Client: The target is a metal-dependent HD superfamily phosphohydrolase from Bacteroidota.

Target sequence: MIKQKFLNLIRKYSSNEDYNLECWIEIEDNYLSKSRHYHNLEHLDNMISELSKIQSEVNDLDCLLFAIYYHDIIYKPTKSDNEHQSALRFENRIAKTSFNKLSKCIAQIEATKEHKLSDDNDTNILLDLDLSVLGKSTEEYKKYSENIRKEYRIYPDFMYKKGRKKVLKSILELDSIYKTDYFKQLYEKQAKKNLTLELNQFLKAKPK

Starting minibinder: MSNQFFIAIKEHFTGEDDSDDPEDKATPEQVHADNLLLVAFIKRRLAETDDEEEIDELLDSLELVQNAL

Computed backbone of the complex, before any changes:
């Protein structure tokens, strides 16, 4: 259970059980927001499930786990600084504990903004976990894409298509979608297929 | 990823979209027409929804596009 995993994590750095539970309730409430069709608890659960398969390659598991739980805690479709605000929320809450790698975790959360290759391998693992959905089956990708459309429901179709097209192109223009060898071997080919198929839908859609 | 989506939207509002793709370029008249359509869409959704979070998001978007008109 992702709740119990968070509580076990924060208990290493805080004996204040009321505070630890308040932090979890805040995480849960934000990720359960009605508007979050993709960036929700299922997204966190997927990242943790993917992480469990390569946990032995992580240098600082506690830092990476904090980054996972907090990286999307602030998410608004009308903002370009969600990752920075998420990092600030992480700092505000976890600075009250004995956890002493705040700057590292802040940098990991902020790195999810642009998904650029990092000198820190744990950061590259975080970035690949965040994009793991792209390499799933075409059916799973379509569900993800439909859920993203629902999160951006405040935009009419012509605006959504423009914004979504930009996102798809930016990912496909990277030298590689994934940073680590494990995720490249597992997901790169399928992710490129999935993204290209969605992008082609926009290029083939003509007004009648 | 939200960063790239919102950047594309903002560049469209302001007419600063310099995309190389001809289908993505808009004239000043097209930008203005699109911004009016977006305002109309937002106002219609505001009248239809009782979701407080959607209302907050729609008001944020309305402010941004009205400042660009």
């Amino acid at each position: 259970m992702i709740k119990q995993k968070f509580l076990n994590l924060i208990r290493k750095y805080s004996s204040n059980e009321d505070y630890n539970l308040e932090c979890w309730i805040e995480i849960e409430d934000n990720y359960l927001s009605k508007s979050r069709h993709y960036h929700n608890l299922e997204h966190l659960d997927n990242m943790i499930s993917e992480l469990s398969k390569i946990q032995s390659e992580v240098n600082d598991l506690d830092c990476l786990l904090f980054a996972i739980y907090y990286h999307d805690i602030i998410y608004k479709p009308t903002k370009s600084d969600n990752e920075h605000q998420s990092a600030l929320r992480f700092e505000n809450r976890i600075a009250k504990t004995s956890f002493n790698k705040l700057s590292k975790c802040i940098a990991q959360i902020e790195a999810t903004k642009e998904h650029k290759l990092s000198d820190d391998n744990d950061t590259n693992i975080l970035l690949d976990l965040d994009l793991s959905v792209l390499g799933k089956s075409t059916e799973e990708y379509k569900k993800y894409s439909e859920n993203i459309r629902k999160e951006y429901r405040i935009y009419p179709d012509f605006m959504y298509k423009k914004g979504r097209k930009k996102v798809l192109k930016s990912i496909l223009e990277l030298d590689s979608i994934y940073k680590t060898d494990y995720f490249k071997q597992l997901y790169e080919k399928q992710a490129k297929k999935n993204l290209t198929l969605e992008l082609n839908q926009f290029l083939k859609a003509k007004p009648k | 990823m939200s960063n790239q989506f919102f950047i594309a939207i903002k560049e469209h509002f302001t007419g600063e979209d310099d995309s190389d793709d001809p289908e993505d370029k808009a004239t000043p008249e097209q930008v203005h027409a699109d911004n009016l359509l977006l305002v109309a869409f937002i106002k219609r959704r505001l009248a239809e929804t009782d979701d407080e979070e959607e209302i907050d998001e729609l008001l944020d978007s309305l402010e941004l596009v009205q400042n660009a008109l």

Consultant: All structures and binding changes here are computed rather than measured, and reflect how a prediction rates each variant's interface.

Client: What does S to L at position 2 of the binder do?

Consultant: It is predicted to impair binding. In the binder's first helix, S2 rests against the target's Y75 and hydrogen bonds to its N82. Leucine keeps the Y75 contact and reaches the target's P77 and Y152, but its side chain cannot form that bond. The added contacts apparently do not compensate, so the starting design remains the baseline.

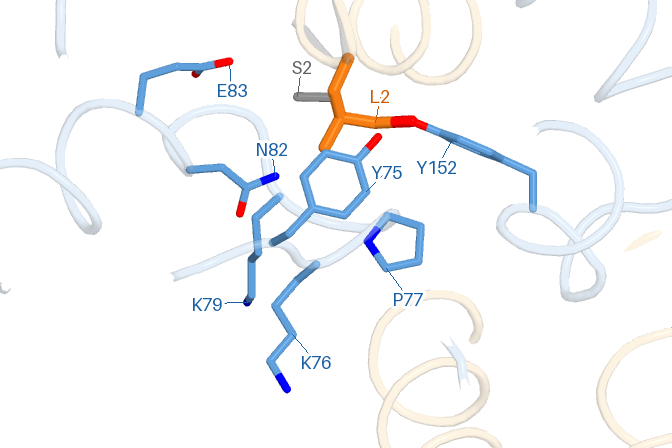
S to L at position 2, with the old side chain in gray, the new one in orange and target residues, including Y75, P77, N82 and Y152, in blue. These views use one predicted model apiece and draw its polar contacts as dashes; a bond that most other predictions lack is treated as absent in the text.

Client: What about D to Q at position 34?

Consultant: This mutation is also predicted to impair binding. Either residue lies against the target's F158 from the second helix, but with glutamine the binder's L37 leaves F158 and its F41 leaves the target's I154. That loosening may outweigh new contacts along the first helix.

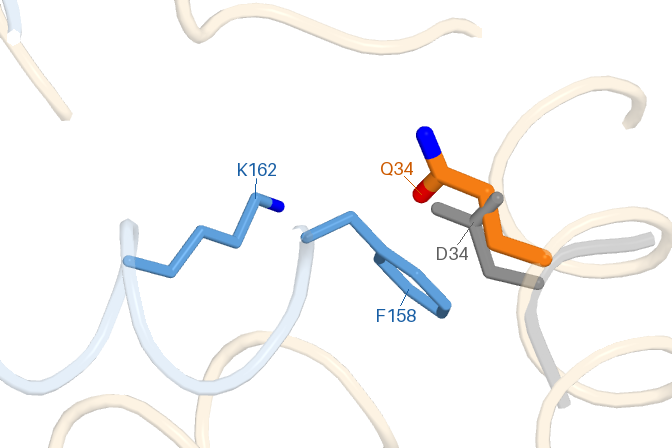
D to Q at position 34, beside the target's F158 and K162.

Client: And Q to N at position 4?

Consultant: Predicted binding is about the same, so the baseline stays. Q4, in the first helix, sits against the target's V167, while the shorter asparagine only grazes V167 and S170. That packing seems to contribute little.

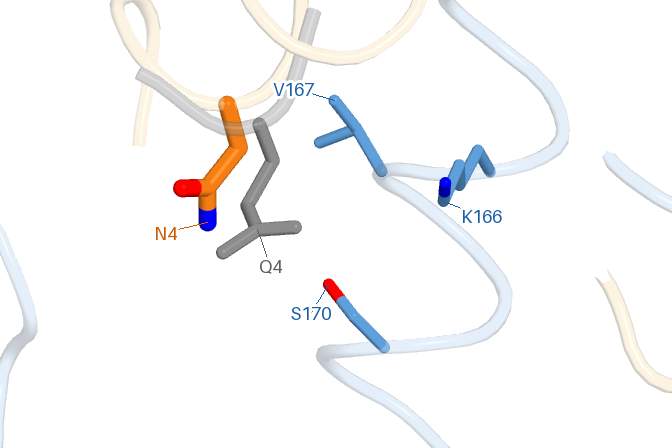
Q to N at position 4, with the target's K166, V167 and S170.

Client: How does D to L at position 60 fare?

Consultant: The prediction is that it impairs binding. D60, in the third helix, both touches and hydrogen bonds to the target's T78. Leucine has no side-chain oxygen to accept that bond and merely brushes the target's T78 and K79, which suggests this spot suits a polar partner.

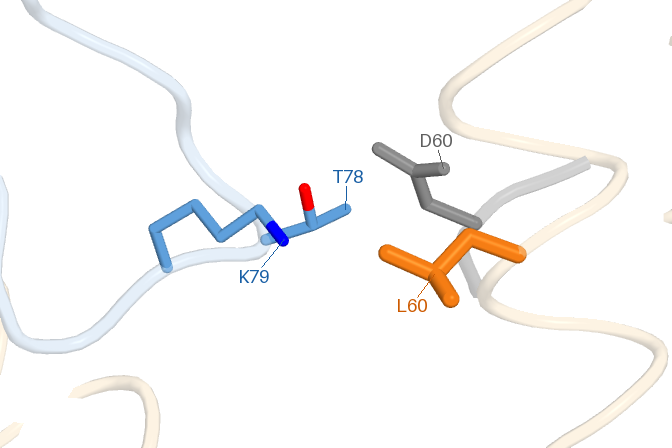
D to L at position 60, near the target's T78 and K79.

Client: What happens with L to S at position 58?

Consultant: Serine is predicted to impair binding. The third helix's L58 makes a hydrophobic contact with the target's I154, which the small, polar serine hardly reaches. The binder's D60 gains a salt bridge to the target's K79, but uncovering I154 probably costs more.

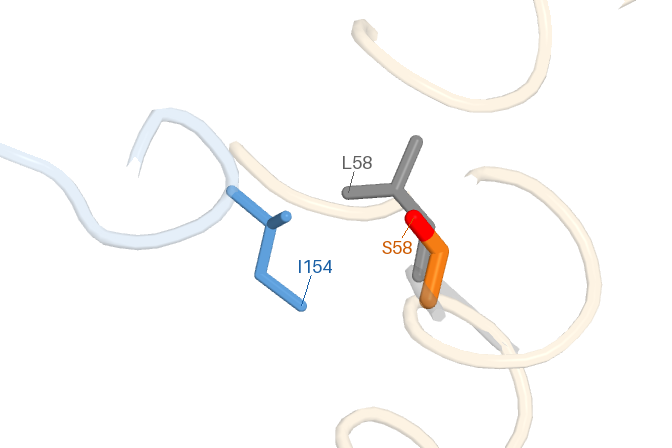
L to S at position 58, with the target's I154.

Client: And S to M at position 2?

Consultant: Predicted binding is essentially unchanged, and the baseline keeps serine. Methionine gives up the target's Y75 and N82 and settles against its I148, Y152 and V167. Unlike leucine, this flexible side chain reaches I148 and V167, which may repay the lost hydrogen bond.

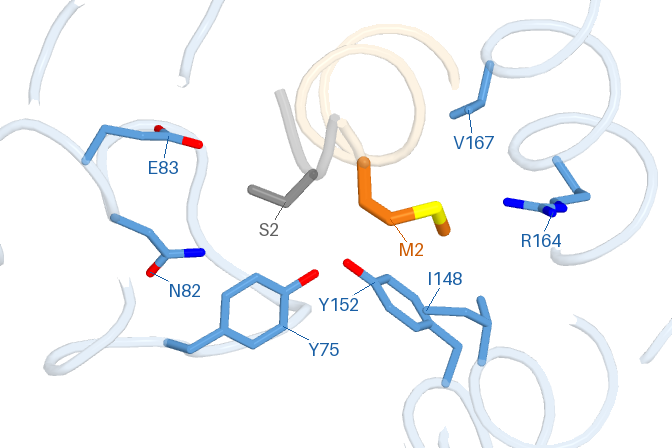
S to M at position 2, among the target's Y75, N82, I148, Y152 and V167.

Client: What does L to F at position 58 give?

Consultant: It is predicted to impair binding. Phenylalanine still meets the target's I154. Nearby, the target's R153 loses contact with the binder's E54 and gains a backbone hydrogen bond from the binder's R45. The bulkier ring may fit less well, though the contacts offer no clear cause.

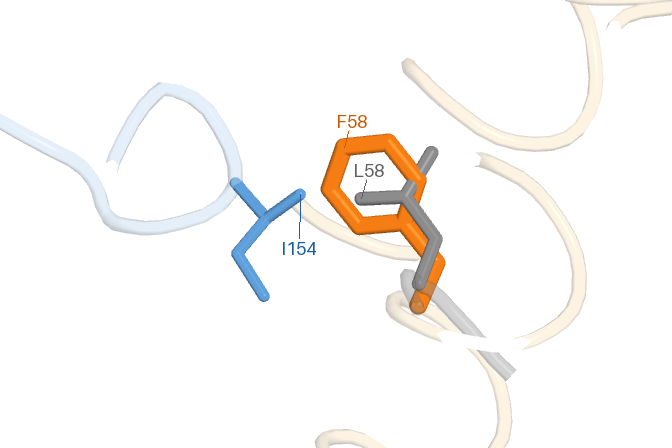
L to F at position 58, next to the target's I154.

Client: What about H to Y at position 12?

Consultant: This mutation is predicted to improve binding, and the mutant becomes the baseline. From the first helix, tyrosine lies against the target's M159 and K162, just as histidine does. Its larger ring may better cover the methionine and the lysine's hydrocarbon stem. Elsewhere, the binder's N3 gains a hydrogen bond to the backbone of the target's S80, while the binder's D17 and D24 lose their links to K162.

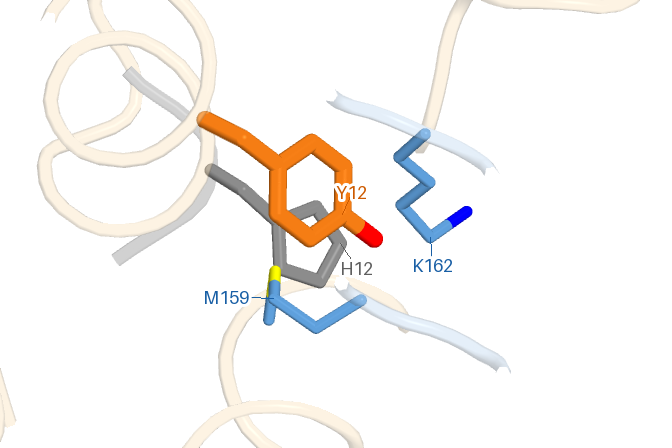
H to Y at position 12, with the target's M159 and K162.

Client: How does D to A at position 34 compare with that baseline?

Consultant: It is predicted to impair binding severely. Aspartate sits against the target's F158, but the alanine mutant cannot be placed on the target with confidence, so there are no new contacts to interpret. With glutamine also unfavorable, aspartate's particular size or charge may matter.

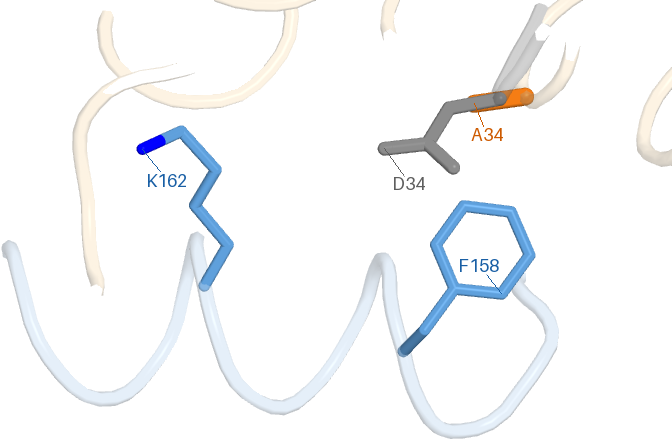
D to A at position 34, with the target's F158 and K162.

Client: And L to R at position 58?

Consultant: Arginine is predicted to impair binding greatly. It keeps leucine's contact with the target's I154 and adds hydrogen bonds to the backbone of R153 and I154. However, the binder's F41 comes away from I154, and its E54 from R153. A long, charged side chain seems to disturb packing that extra hydrogen bonds cannot replace.

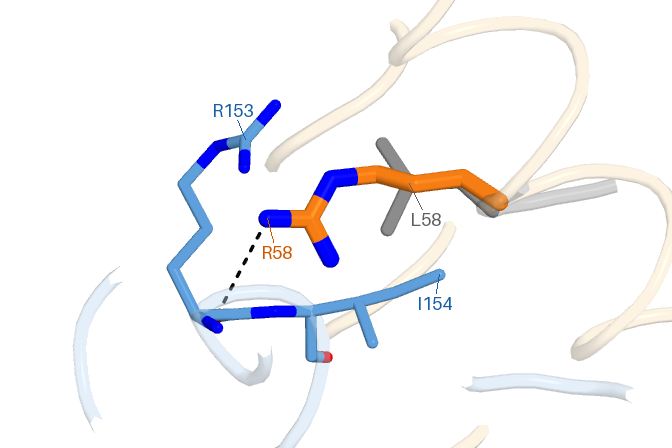
L to R at position 58, beside the target's R153 and I154.

Client: What is the effect of L to H at position 38?

Consultant: It is predicted to improve binding, so H38 joins Y12 in the baseline. Leucine, in the second helix, touches only the target's P156 in the preceding baseline, whereas histidine spans its Y155, P156 and M159. The flat ring plausibly fits this patch more fully, even though the binder's N3 and D60 each lose a hydrogen bond.

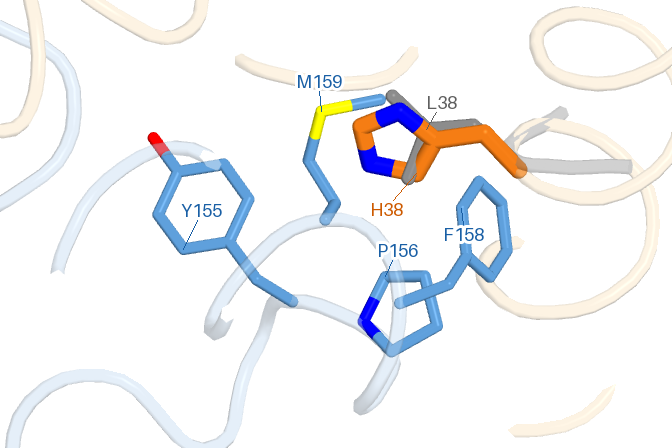
L to H at position 38, with the target's Y155, P156, F158 and M159.

Client: What about E to M at position 57?

Consultant: Predicted binding holds level, and the baseline keeps glutamate. Both side chains reach from the third helix to the target's P77 and I154, but only glutamate forms a salt bridge with its R153. That charge pair appears dispensable when the packing is preserved.

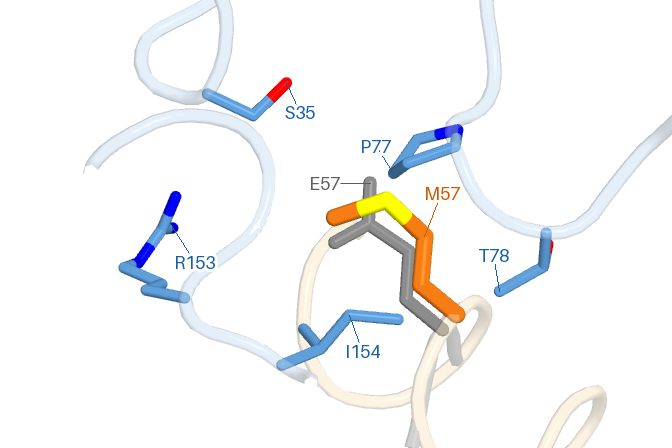
E to M at position 57, near the target's P77, R153 and I154.

Client: And Y to W at position 12?

Consultant: Tryptophan is predicted to impair binding. It touches the same target residues as tyrosine, M159 and K162, while the binder's I7 loses contact with the target's S80. The double ring may be large enough to shift the first helix, making tyrosine the best fit of the three residues.

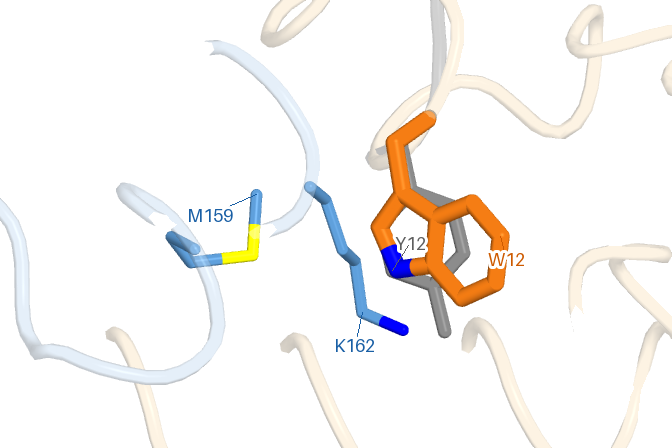
Y to W at position 12, beside the target's M159 and K162.

Client: How does F to I at position 5 turn out?

Consultant: The mutation is predicted to improve binding, and the baseline now carries I5, Y12 and H38. Isoleucine keeps phenylalanine's contacts with the target's Y152, Y160, G163 and R164, dropping Y155. Meanwhile, the binder's M1 reaches the target's H115, its F6 meets the target's P77, and its Q4 hydrogen bonds to the target backbone at K113. A more compact hydrophobic residue may let the first helix seat better.

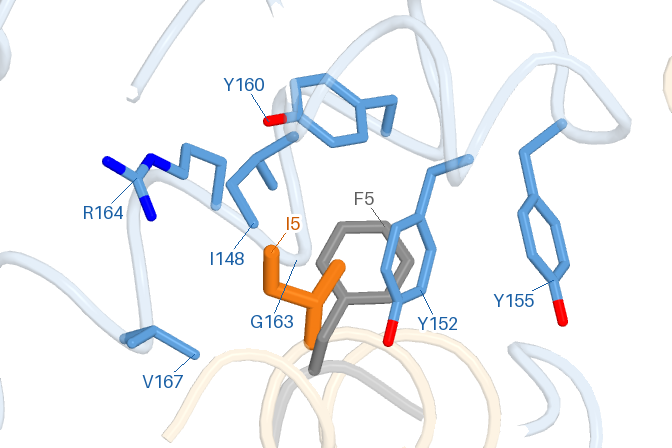
F to I at position 5, among the target's Y152, Y155, Y160, G163 and R164.

Client: What does D to P at position 51 do?

Consultant: Proline is predicted to impair binding. D51, in the loop before the third helix, forms a salt bridge with the target's K34, whereas proline makes no lasting target contact. The binder's E54 gains a salt bridge to the target's R153, but the binder's R45 also brings its positive charge close to R153. The lost pair, that repulsion or a stiffer loop could be responsible.

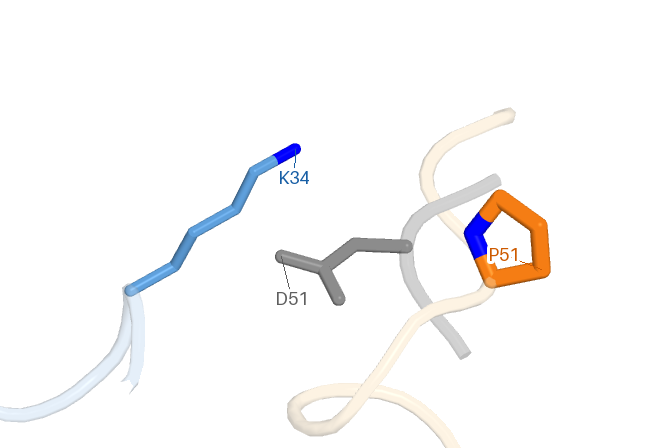
D to P at position 51, with the target's K34.

Client: And E to T at position 23?

Consultant: It makes no appreciable difference to predicted binding, so the baseline stands. The binder's loop residue E23 pairs with the target's K206, while threonine finds no steady partner. That salt bridge may be worth little, or a new one between the binder's D51 and the target's R153 may offset its loss.

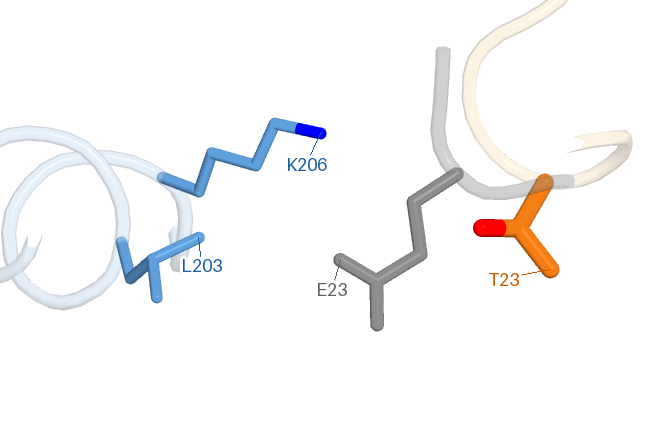
E to T at position 23, near the target's L203 and K206.

Client: What about F to Y at position 41?

Consultant: Predicted binding stays much the same, and the baseline retains phenylalanine. Either ring extends from the second helix onto the target's I154, Y155 and P156. Tyrosine adds a hydrogen bond to the target backbone at R153, which perhaps only repays the cost of taking its hydroxyl out of water.

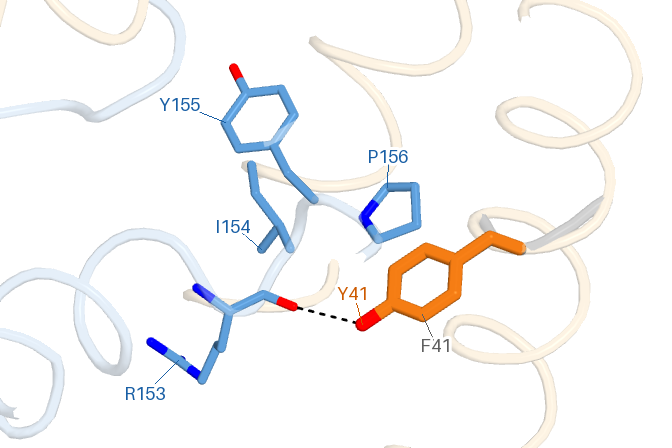
F to Y at position 41, with the target's R153, I154, Y155 and P156.

Client: Which design comes out best overall?

Consultant: The mutant combining H to Y at position 12, L to H at position 38 and F to I at position 5. Together, these mutations are predicted to improve binding greatly over the start, and the interface is modelled with confidence.

Its sequence is: MSNQIFIAIKEYFTGEDDSDDPEDKATPEQVHADNLLHVAFIKRRLAETDDEEEIDELLDSLELVQNAL

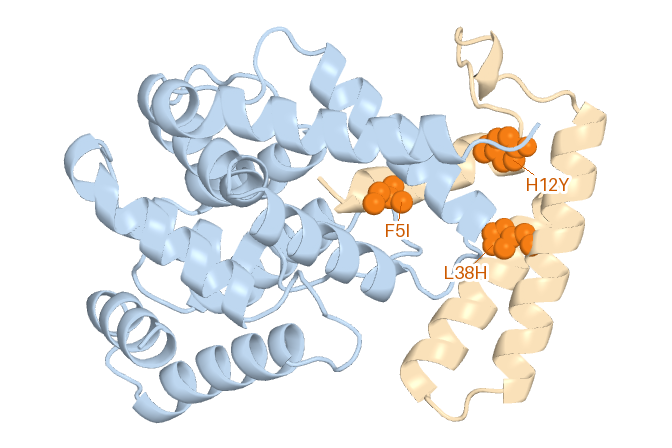
The whole final complex, with the target in pale blue, the binder in pale orange and the side chains that differ from the start as orange spheres.

Client: So what does this target want from a binder?

Consultant: The predictions favor well-fitted side chains along the target's stretch from Y152 to R164. On the binder's first helix, that means a compact hydrophobic isoleucine at position 5 and tyrosine at 12, against the target's M159 and K162. On the second, they favor aspartate at 34 beside the target's F158, histidine at 38 and either phenylalanine or tyrosine at 41. On the third, leucine at 58 suits the target's I154. Aspartates are also preferred at binder positions 51 and 60, which meet the target's K34 and T78.

Above all, the predictions argue against alanine at 34 and arginine at 58. They also disfavor leucine at 2 or 60, tryptophan at 12, glutamine at 34, proline at 51, and serine or phenylalanine at 58. Positions 4, 23 and 57 tolerate the mutations tried, as position 2 does methionine. Overall, predicted binding seems to depend more on side-chain size and shape than on added bulk or extra hydrogen bonds.